Researcher: The target is a stress-response A/B barrel domain-containing protein from Gammaproteobacteria. Its largely helical site mixes charged side chains with small hydrophobic patches, so how does a nanobody satisfy both?

The target sequence is MAIEHMVWLTPKAGVSEDKMEDILSSIRALTHLPGVLAISAGRNVTDRANGATHGVLVTLNAAEDLPSYLNHPDHQAVGVVLREHCEVLALDYERE

The starting nanobody, numbered sequentially along its chain, is QVQLVESGGGLVQAGGSLRLSCAASGFTYIVWRMEWYRQAPGKEREGVASINPSGHGTRYADSVKGRFTISRDNAKNTVYLQMNSLKPEDTAVYYCNVLDLPTPDEDKHYWGQGTQVTVSA

Here is the predicted structure of the unmutated complex.
């Protein structure tokens, strides 16, 4: 059963749009990690996100791929940068 | 620590080609923007090309558009500059640069030692 890994991002004070675009680019580069079927990331285009300005969607092939993805050294490195620059909210669900 | 080593420079006739490489170590390559700069004798260092972490977002100075191509291989922590249709005006020391984003308040550039490119008429 595929997993949808969803992330909402709110930049901290002082984080420029250029920095956010580089961070999103780092996330998109994680497509080489085992179990990743697709990654998309982008700027929020509405005013319904409760303050979040950017979103990430990662589709993983199976539930067992989620801990592998989260614990991968490349994801860990991106995660450090992400949490330093953003408030982060994540949700994971099985895709039917 | 962060280390950047450029290679691939040399002497080439006008109209020729060179491929520069910049090998990076001491950091996680996937999170950093990589850039090429150059400095000709008596001139200030200028930006040549820039590539985002995924490799899909590139920018070029107008003087090199259509002739130069930046690329990266994240598995090898290496960025490349393919230089075609070289002109004497391209003669310079070429520097690799990494833009470090450690905090919201601070940008940090790491520089290589440079590699000489000389284009003869």
């Amino acid at each position: 059963m595929a997993i949808e890994h969803m992330v909402w991002l709110t930049p901290k004070a002082g984080v420029s749009e250029d920095k956010m675009e580089d961070i999103l680019s780092s996330i998109r580069a994680l497509t080489h990690l085992p179990g990743v079927l697709a990654i998309s990331a982008g700027r929020n285009v509405t005013d319904r996100a409760n303050g979040a300005t950017h979103g990430v969607l990662v589709t993983l092939n199976a539930a067992e791929d989620l801990p592998s993805y989260l614990n991968h050294p490349d994801h860990q490195a991106v995660g450090v940068v992400l949490r330093e620059h953003c408030e982060v909210l994540a949700l994971d669900y099985e895709r039917e | 620590q962060v280390q950047l080593v450029e290679s691939g420079g040399g002497l080439v006739q006008a109209g020729g080609s060179l491929r520069l490489s910049c090998a990076a170590s001491g950091f996680t390559y996937i999170v950093w923007r990589m850039e090429w700069y150059r400095q000709a004798p008596g001139k200030e260092r200028e930006g040549v090309a820039s590539i985002n972490p995924s490799g899909h977002g590139t920018r070029y100075a107008d003087s090199v558009k259509g002739r130069f191509t930046i690329s990266r291989d994240n598995a090898k922590n290496t960025v490349y500059l393919q230089m075609n249709s070289l002109k004497p005006e391209d003669t310079a020391v070429y520097y690799c640069n990494v833009l470090d984003l450690p905090t919201p308040d601070e940008d940090k550039h790491y520089w290589g030692q440079g590699t000489q490119v000389t284009v003869s008429a």

Modeller: All structures and binding effects here come from computation, not measurement. Initially, binder CDR1 touches target V78 and forms a salt bridge from R33 to target D22. CDR2 sits on target S25, and CDR3 reaches target K19 and H85. Each step is compared with the reference, the best design so far.

Researcher: Would S54->D + K108->I make the binder better?

Modeller: Probably, yes, and this becomes the reference. In CDR2, D54 keeps serine's hydrogen bonds to target S25, adds packing against target R28 and A29, and forms a salt bridge with that arginine. Position 108 makes no lasting contact either way, so the charge pair is the likelier cause.

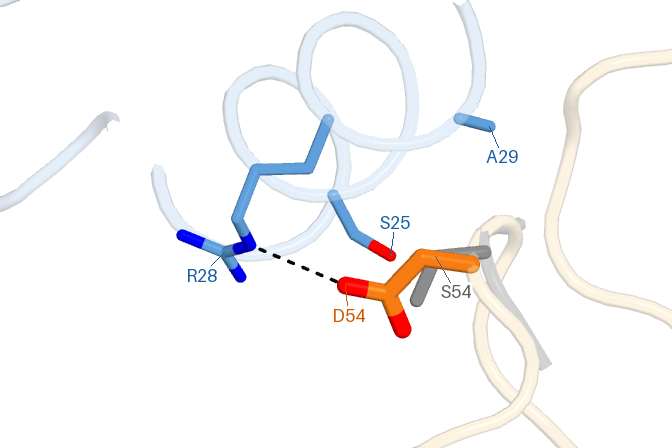
S54->D beside target S25, R28 and A29, with the old side chain gray, the new one orange and target residues blue. Only one of the repeated predictions is pictured each time, with dashes for its possible hydrogen bonds; a bond that most other predictions lack is treated as absent in the text.

Researcher: Suppose P53->G + D54->V + E106->K were present. Would this become a poorer binder?

Modeller: Yes, a far poorer one is predicted, with no reliable pose. Glycine removes the proline ring lying against target S25 and S26, valine cannot pair with target R28, and lysine brings positive charge near target K19. Any could contribute.

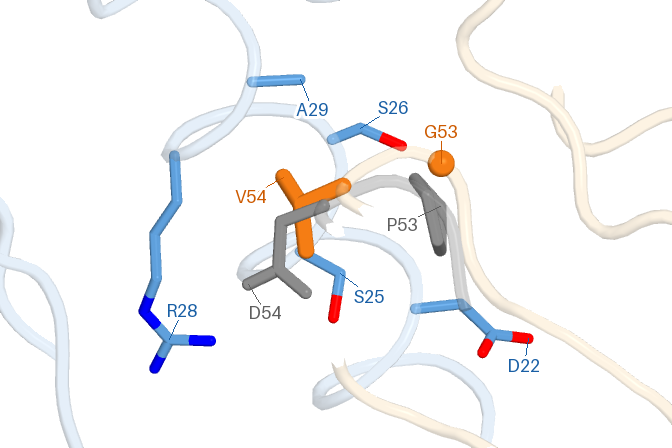
P53->G and D54->V with target D22, S25, S26, R28 and A29.

Researcher: Is the L99->F + L101->H variant a poorer binder than the reference?

Modeller: Yes, it is predicted to be poorer. The binder shifts, and CDR3 position 101 leaves target K19 for S16 and D18. F99 loses leucine's faint contact with target D22. Binder T103 also loses backbone hydrogen bonds to target K19 and H85, which extra CDR1 packing apparently cannot offset.

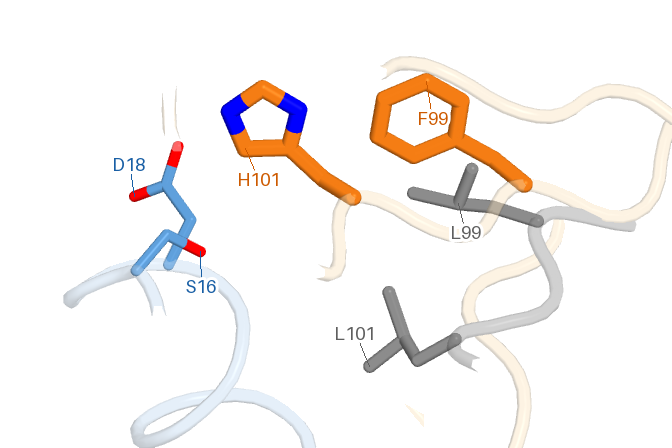
L99->F and L101->H with target S16 and D18, the old binder overlaid on the new pose.

Researcher: Does D54->N + L99->F lose or gain affinity?

Modeller: It loses heavily in the prediction, and no convincing pose emerges. Asparagine has aspartate's shape without the charge that pairs with target R28. F99 still allowed a pose in the previous step, so suspicion falls on N54, though it is not isolated.

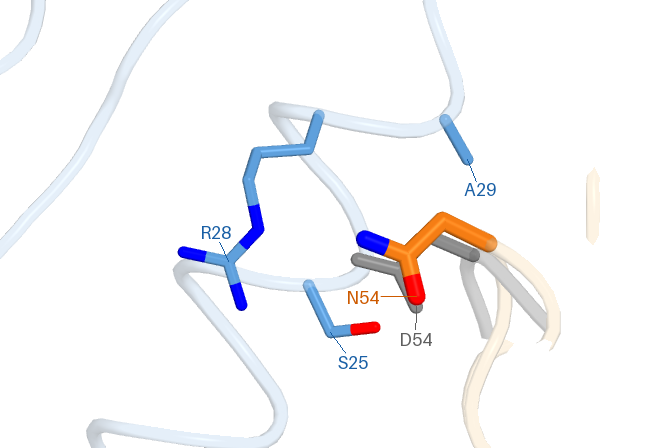
D54->N on the earlier pose, with target S25, R28 and A29.

Researcher: Does N52->S + D100->Q disrupt association?

Modeller: No, predicted association improves greatly, making this the reference. S52 only grazes target S25, where asparagine formed a hydrogen bond, and position 100 has no stable contact before or after. In CDR1, Y29 gains packing on target P73, and I30 on target V78. A smaller residue at 52 may let the binder settle differently, but the contacts don't explain so large a gain.

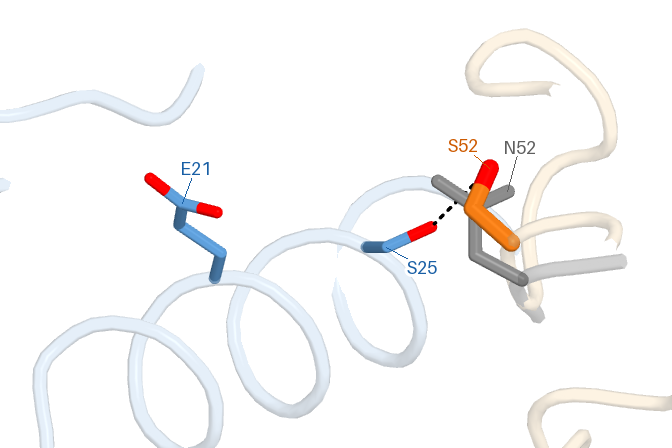
N52->S with target E21 and S25.

Researcher: Any binding penalty from P53->F + P104->Q?

Modeller: Yes, a large predicted penalty, leaving the pose uncertain. In the reference, P53 rests on target S25 and S26, while P104 in CDR3 nestles against target V15, E84 and H85. Replacing both rings may sacrifice close fit and loop rigidity together.

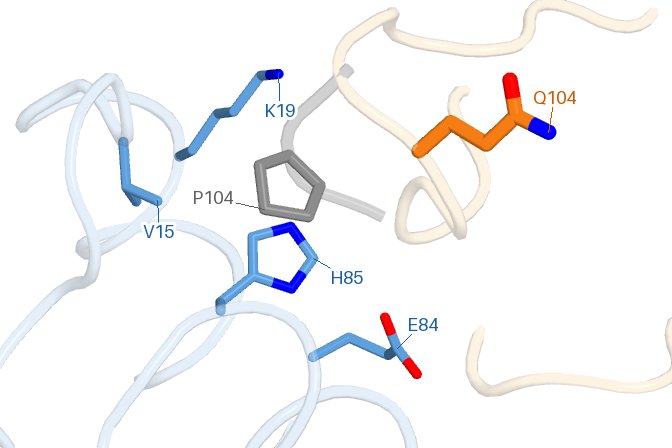
P104->Q on the earlier pose, with target V15, K19, E84 and H85.

Researcher: Would I30->Y + D54->K + P104->R improve the binder?

Modeller: Probably not; it looks far worse and has no dependable pose. Tyrosine enlarges a residue packed against target A77 and V78. Lysine would face target R28, and arginine would sit near target K19, so repulsion is plausible at both.

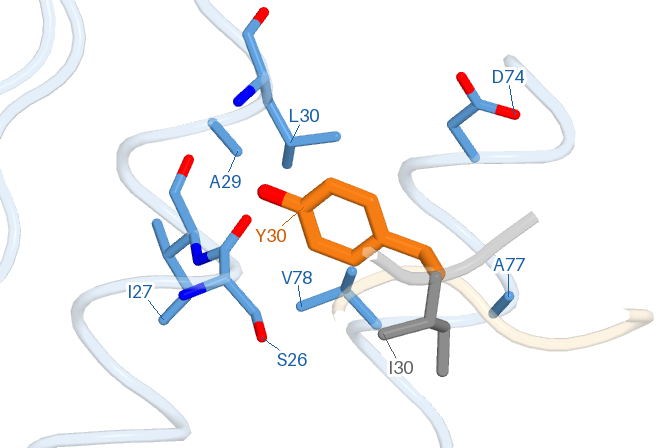
I30->Y on the earlier pose, with target residues including A29, D74, A77 and V78.

Researcher: Suppose we had Y29->W + I30->F + L99->F. Would binding suffer?

Modeller: Yes, severely, according to the prediction. W29 loses tyrosine's packing on target P73, D74 and A77. F30 moves from target A77 and V78 to A29, L30, H32 and D74, while F99 still just brushes target D22. The larger rings seem to pull CDR1 out of place.

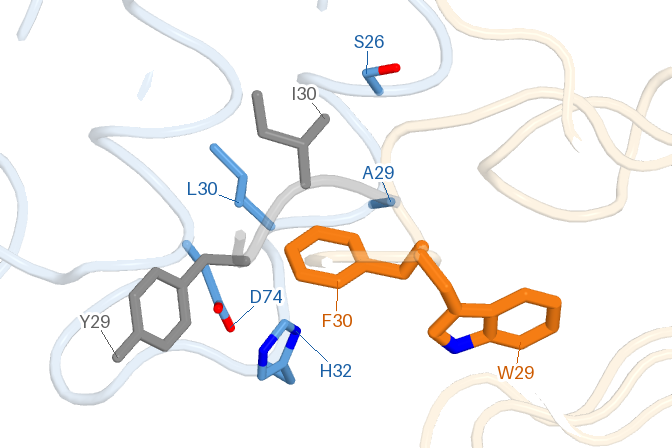
Y29->W and I30->F with target S26, A29, L30, H32 and D74, the old binder overlaid on the new pose.

Researcher: Is Y29->D + L99->I + L101->G poorer than the reference?

Modeller: Yes, far poorer in the model, without a trustworthy pose. Aspartate replaces a packed ring with negative charge near target D74, and glycine removes the side chain touching target K19. Isoleucine alters a marginal contact with target D22. Their shares cannot be separated.

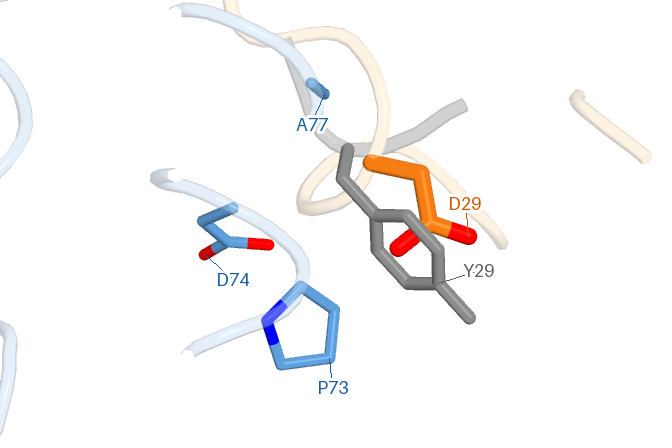
Y29->D with target P73, D74 and A77.

Researcher: Does affinity rise or fall with P53->Y + D54->S + P104->I?

Modeller: Predicted affinity falls sharply, and the placement is unresolved. Serine gives up the salt bridge to target R28, but the starting design docked with serine there. That suggests losing the prolines, and their fit against target S26 and V15, also matters.

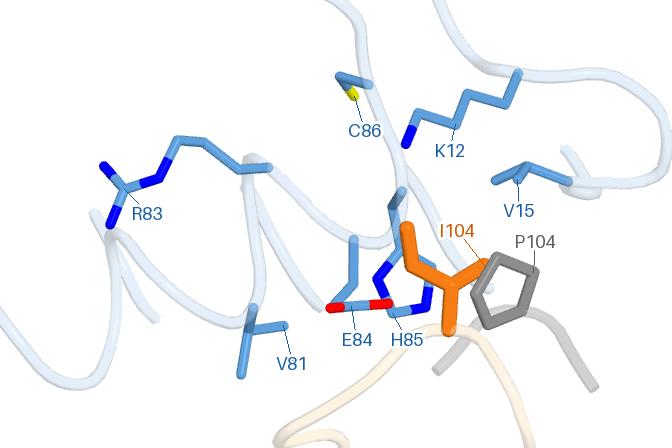
P104->I on the earlier pose, with target residues including V15, E84 and H85.

Researcher: Does D54->Y + P104->L disrupt association?

Modeller: Yes, it is expected to, severely, and no clear pose remains. Tyrosine puts a bulky neutral ring where aspartate pairs with target R28. Leucine is hydrophobic enough for target V15 but cannot constrain the backbone as proline does.

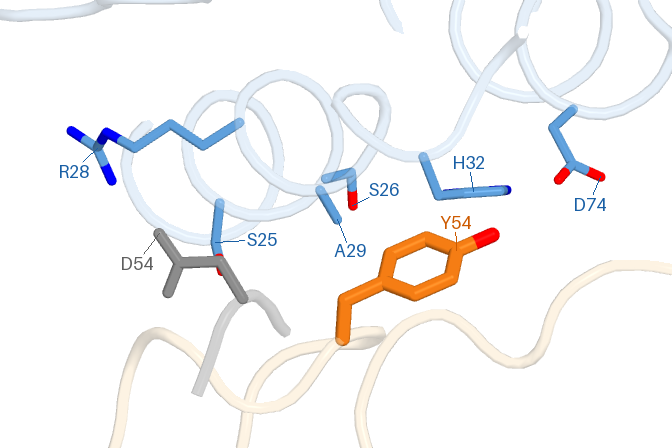
D54->Y with target residues including S25, R28 and A29.

Researcher: Any penalty from D54->N + P104->I?

Modeller: Yes, a large computed one, again without a settled pose. Asparagine can still hydrogen-bond and isoleucine can still pack, so the charge facing target R28, the ring beside target H85, or both may be what counts.

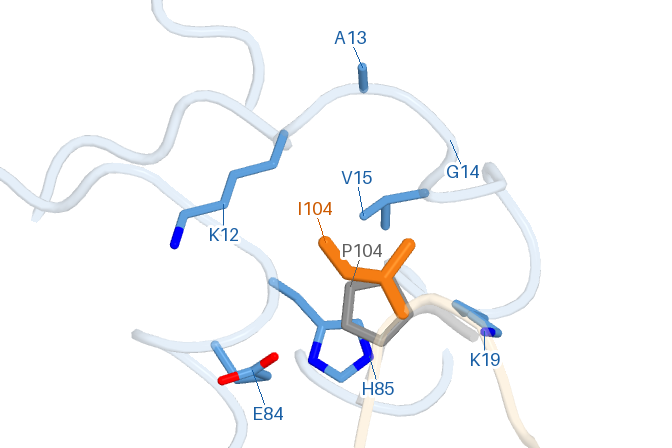
P104->I with target residues including V15, K19, E84 and H85.

Researcher: Would S52->Y + T103->S + D107->E make it better?

Modeller: Probably not; it looks much worse. Y52 trades light contact with target S25 for a hydrogen bond to target D18 and packing on E21 and D22. In CDR3, S103 loses threonine's packing on target E84, and E107 touches target K19 without aspartate's salt bridge. The new contacts apparently cannot replace the old.

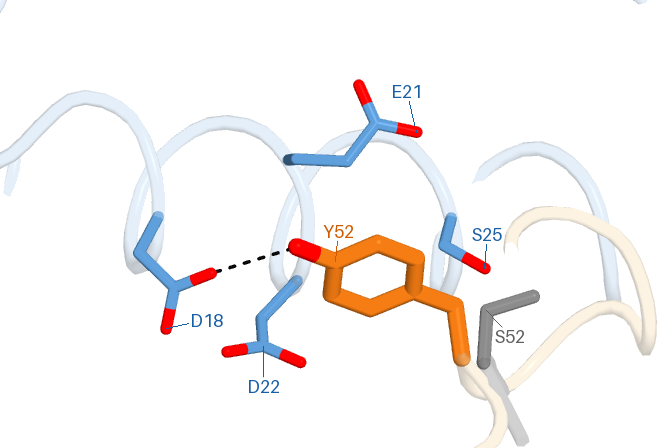
S52->Y with target D18, E21, D22 and S25.

Researcher: Suppose Y29->F + S52->D were present. Would it be a poorer binder?

Modeller: Yes, a much poorer one is expected. D52 puts negative charge near target D22, and F29 loses tyrosine's packing on target P73, D74 and A77. Backbone hydrogen bonds from CDR3 to target K19 and H85 also disappear. Repulsion may be unsettling the whole interface.

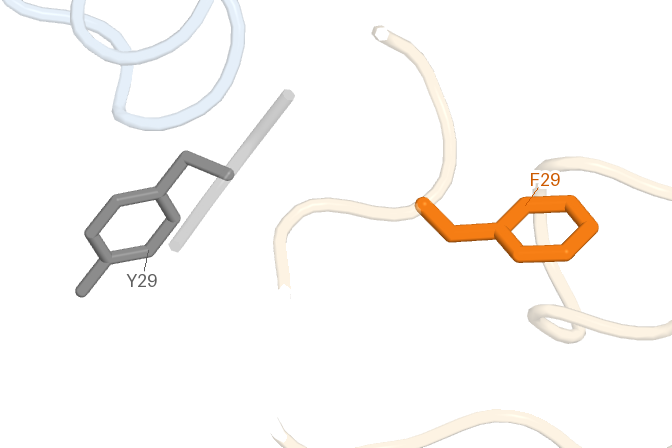
Y29->F, with the old binder overlaid on the new pose and no target residue near enough to draw.

Researcher: Is T28->S + L101->E + E106->D poorer than the reference?

Modeller: No, it is predicted to be better and becomes the reference. E101 retains leucine's packing on target K19, adding a salt bridge to it and a backbone hydrogen bond to target H85. Position 28 still skims target A77, and 106 loses its slight contact with target K19. Glutamate at 101 is the likeliest contributor, although CDR1 also repacks, with Y29 leaving target P73 and D74.

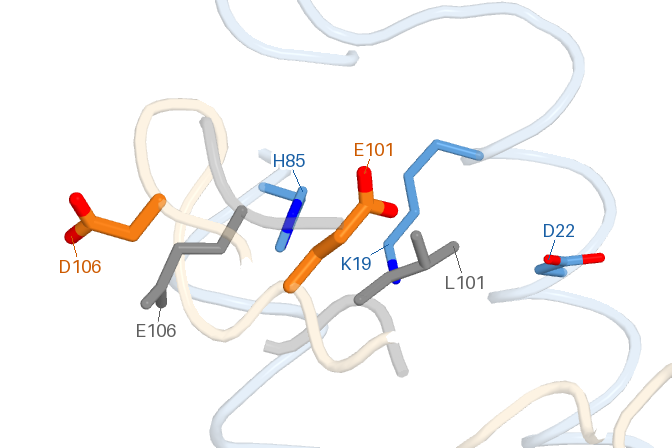
L101->E and E106->D with target K19, D22 and H85.

Researcher: Does S28->F + I30->K + P53->N lose or gain affinity?

Modeller: It loses a great deal of predicted affinity, with no credible pose. Phenylalanine adds bulk near target A77, lysine replaces hydrophobic packing on target A29 and D74, and asparagine removes the ring against target S25 and S26. No single culprit is evident.

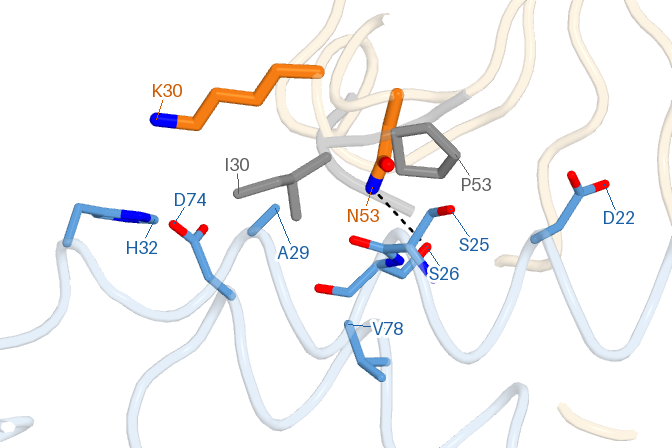
I30->K and P53->N with target residues including S25, S26, A29 and D74.

Researcher: Which design comes out best overall?

Modeller: The one carrying T28->S + N52->S + S54->D + D100->Q + L101->E + E106->D + K108->I. It is predicted to bind far better than the start, with a confidently modelled interface.

Its sequence is QVQLVESGGGLVQAGGSLRLSCAASGFSYIVWRMEWYRQAPGKEREGVASISPDGHGTRYADSVKGRFTISRDNAKNTVYLQMNSLKPEDTAVYYCNVLQEPTPDDDIHYWGQGTQVTVSA

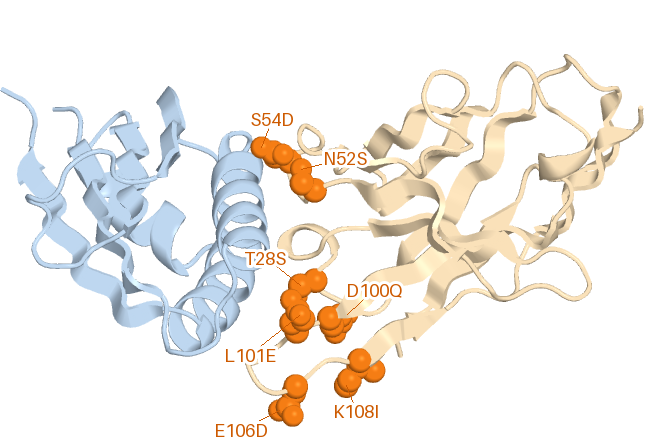
The final complex, with the target pale blue, the binder pale orange and side chains that differ from the start as orange spheres.

Researcher: What does this target want from a binder?

Modeller: The predictions favor matched charges: binder D54 against target R28, E101 against target K19, and R33 against target D22. They favor a small neutral residue at 52, which hydrogen-bonds to target S25 in the final model, and prolines at 53 and 104. In CDR1, I30 packs on target A29 and D74, while V31 and W32 supply hydrophobic contact around target V81.

They disfavor losing the charge at 54, replacing the prolines, adding bulk or negative charge at 52, and placing aromatic rings at 30 or 99. Because mutations always came in groups, each preference remains an inference.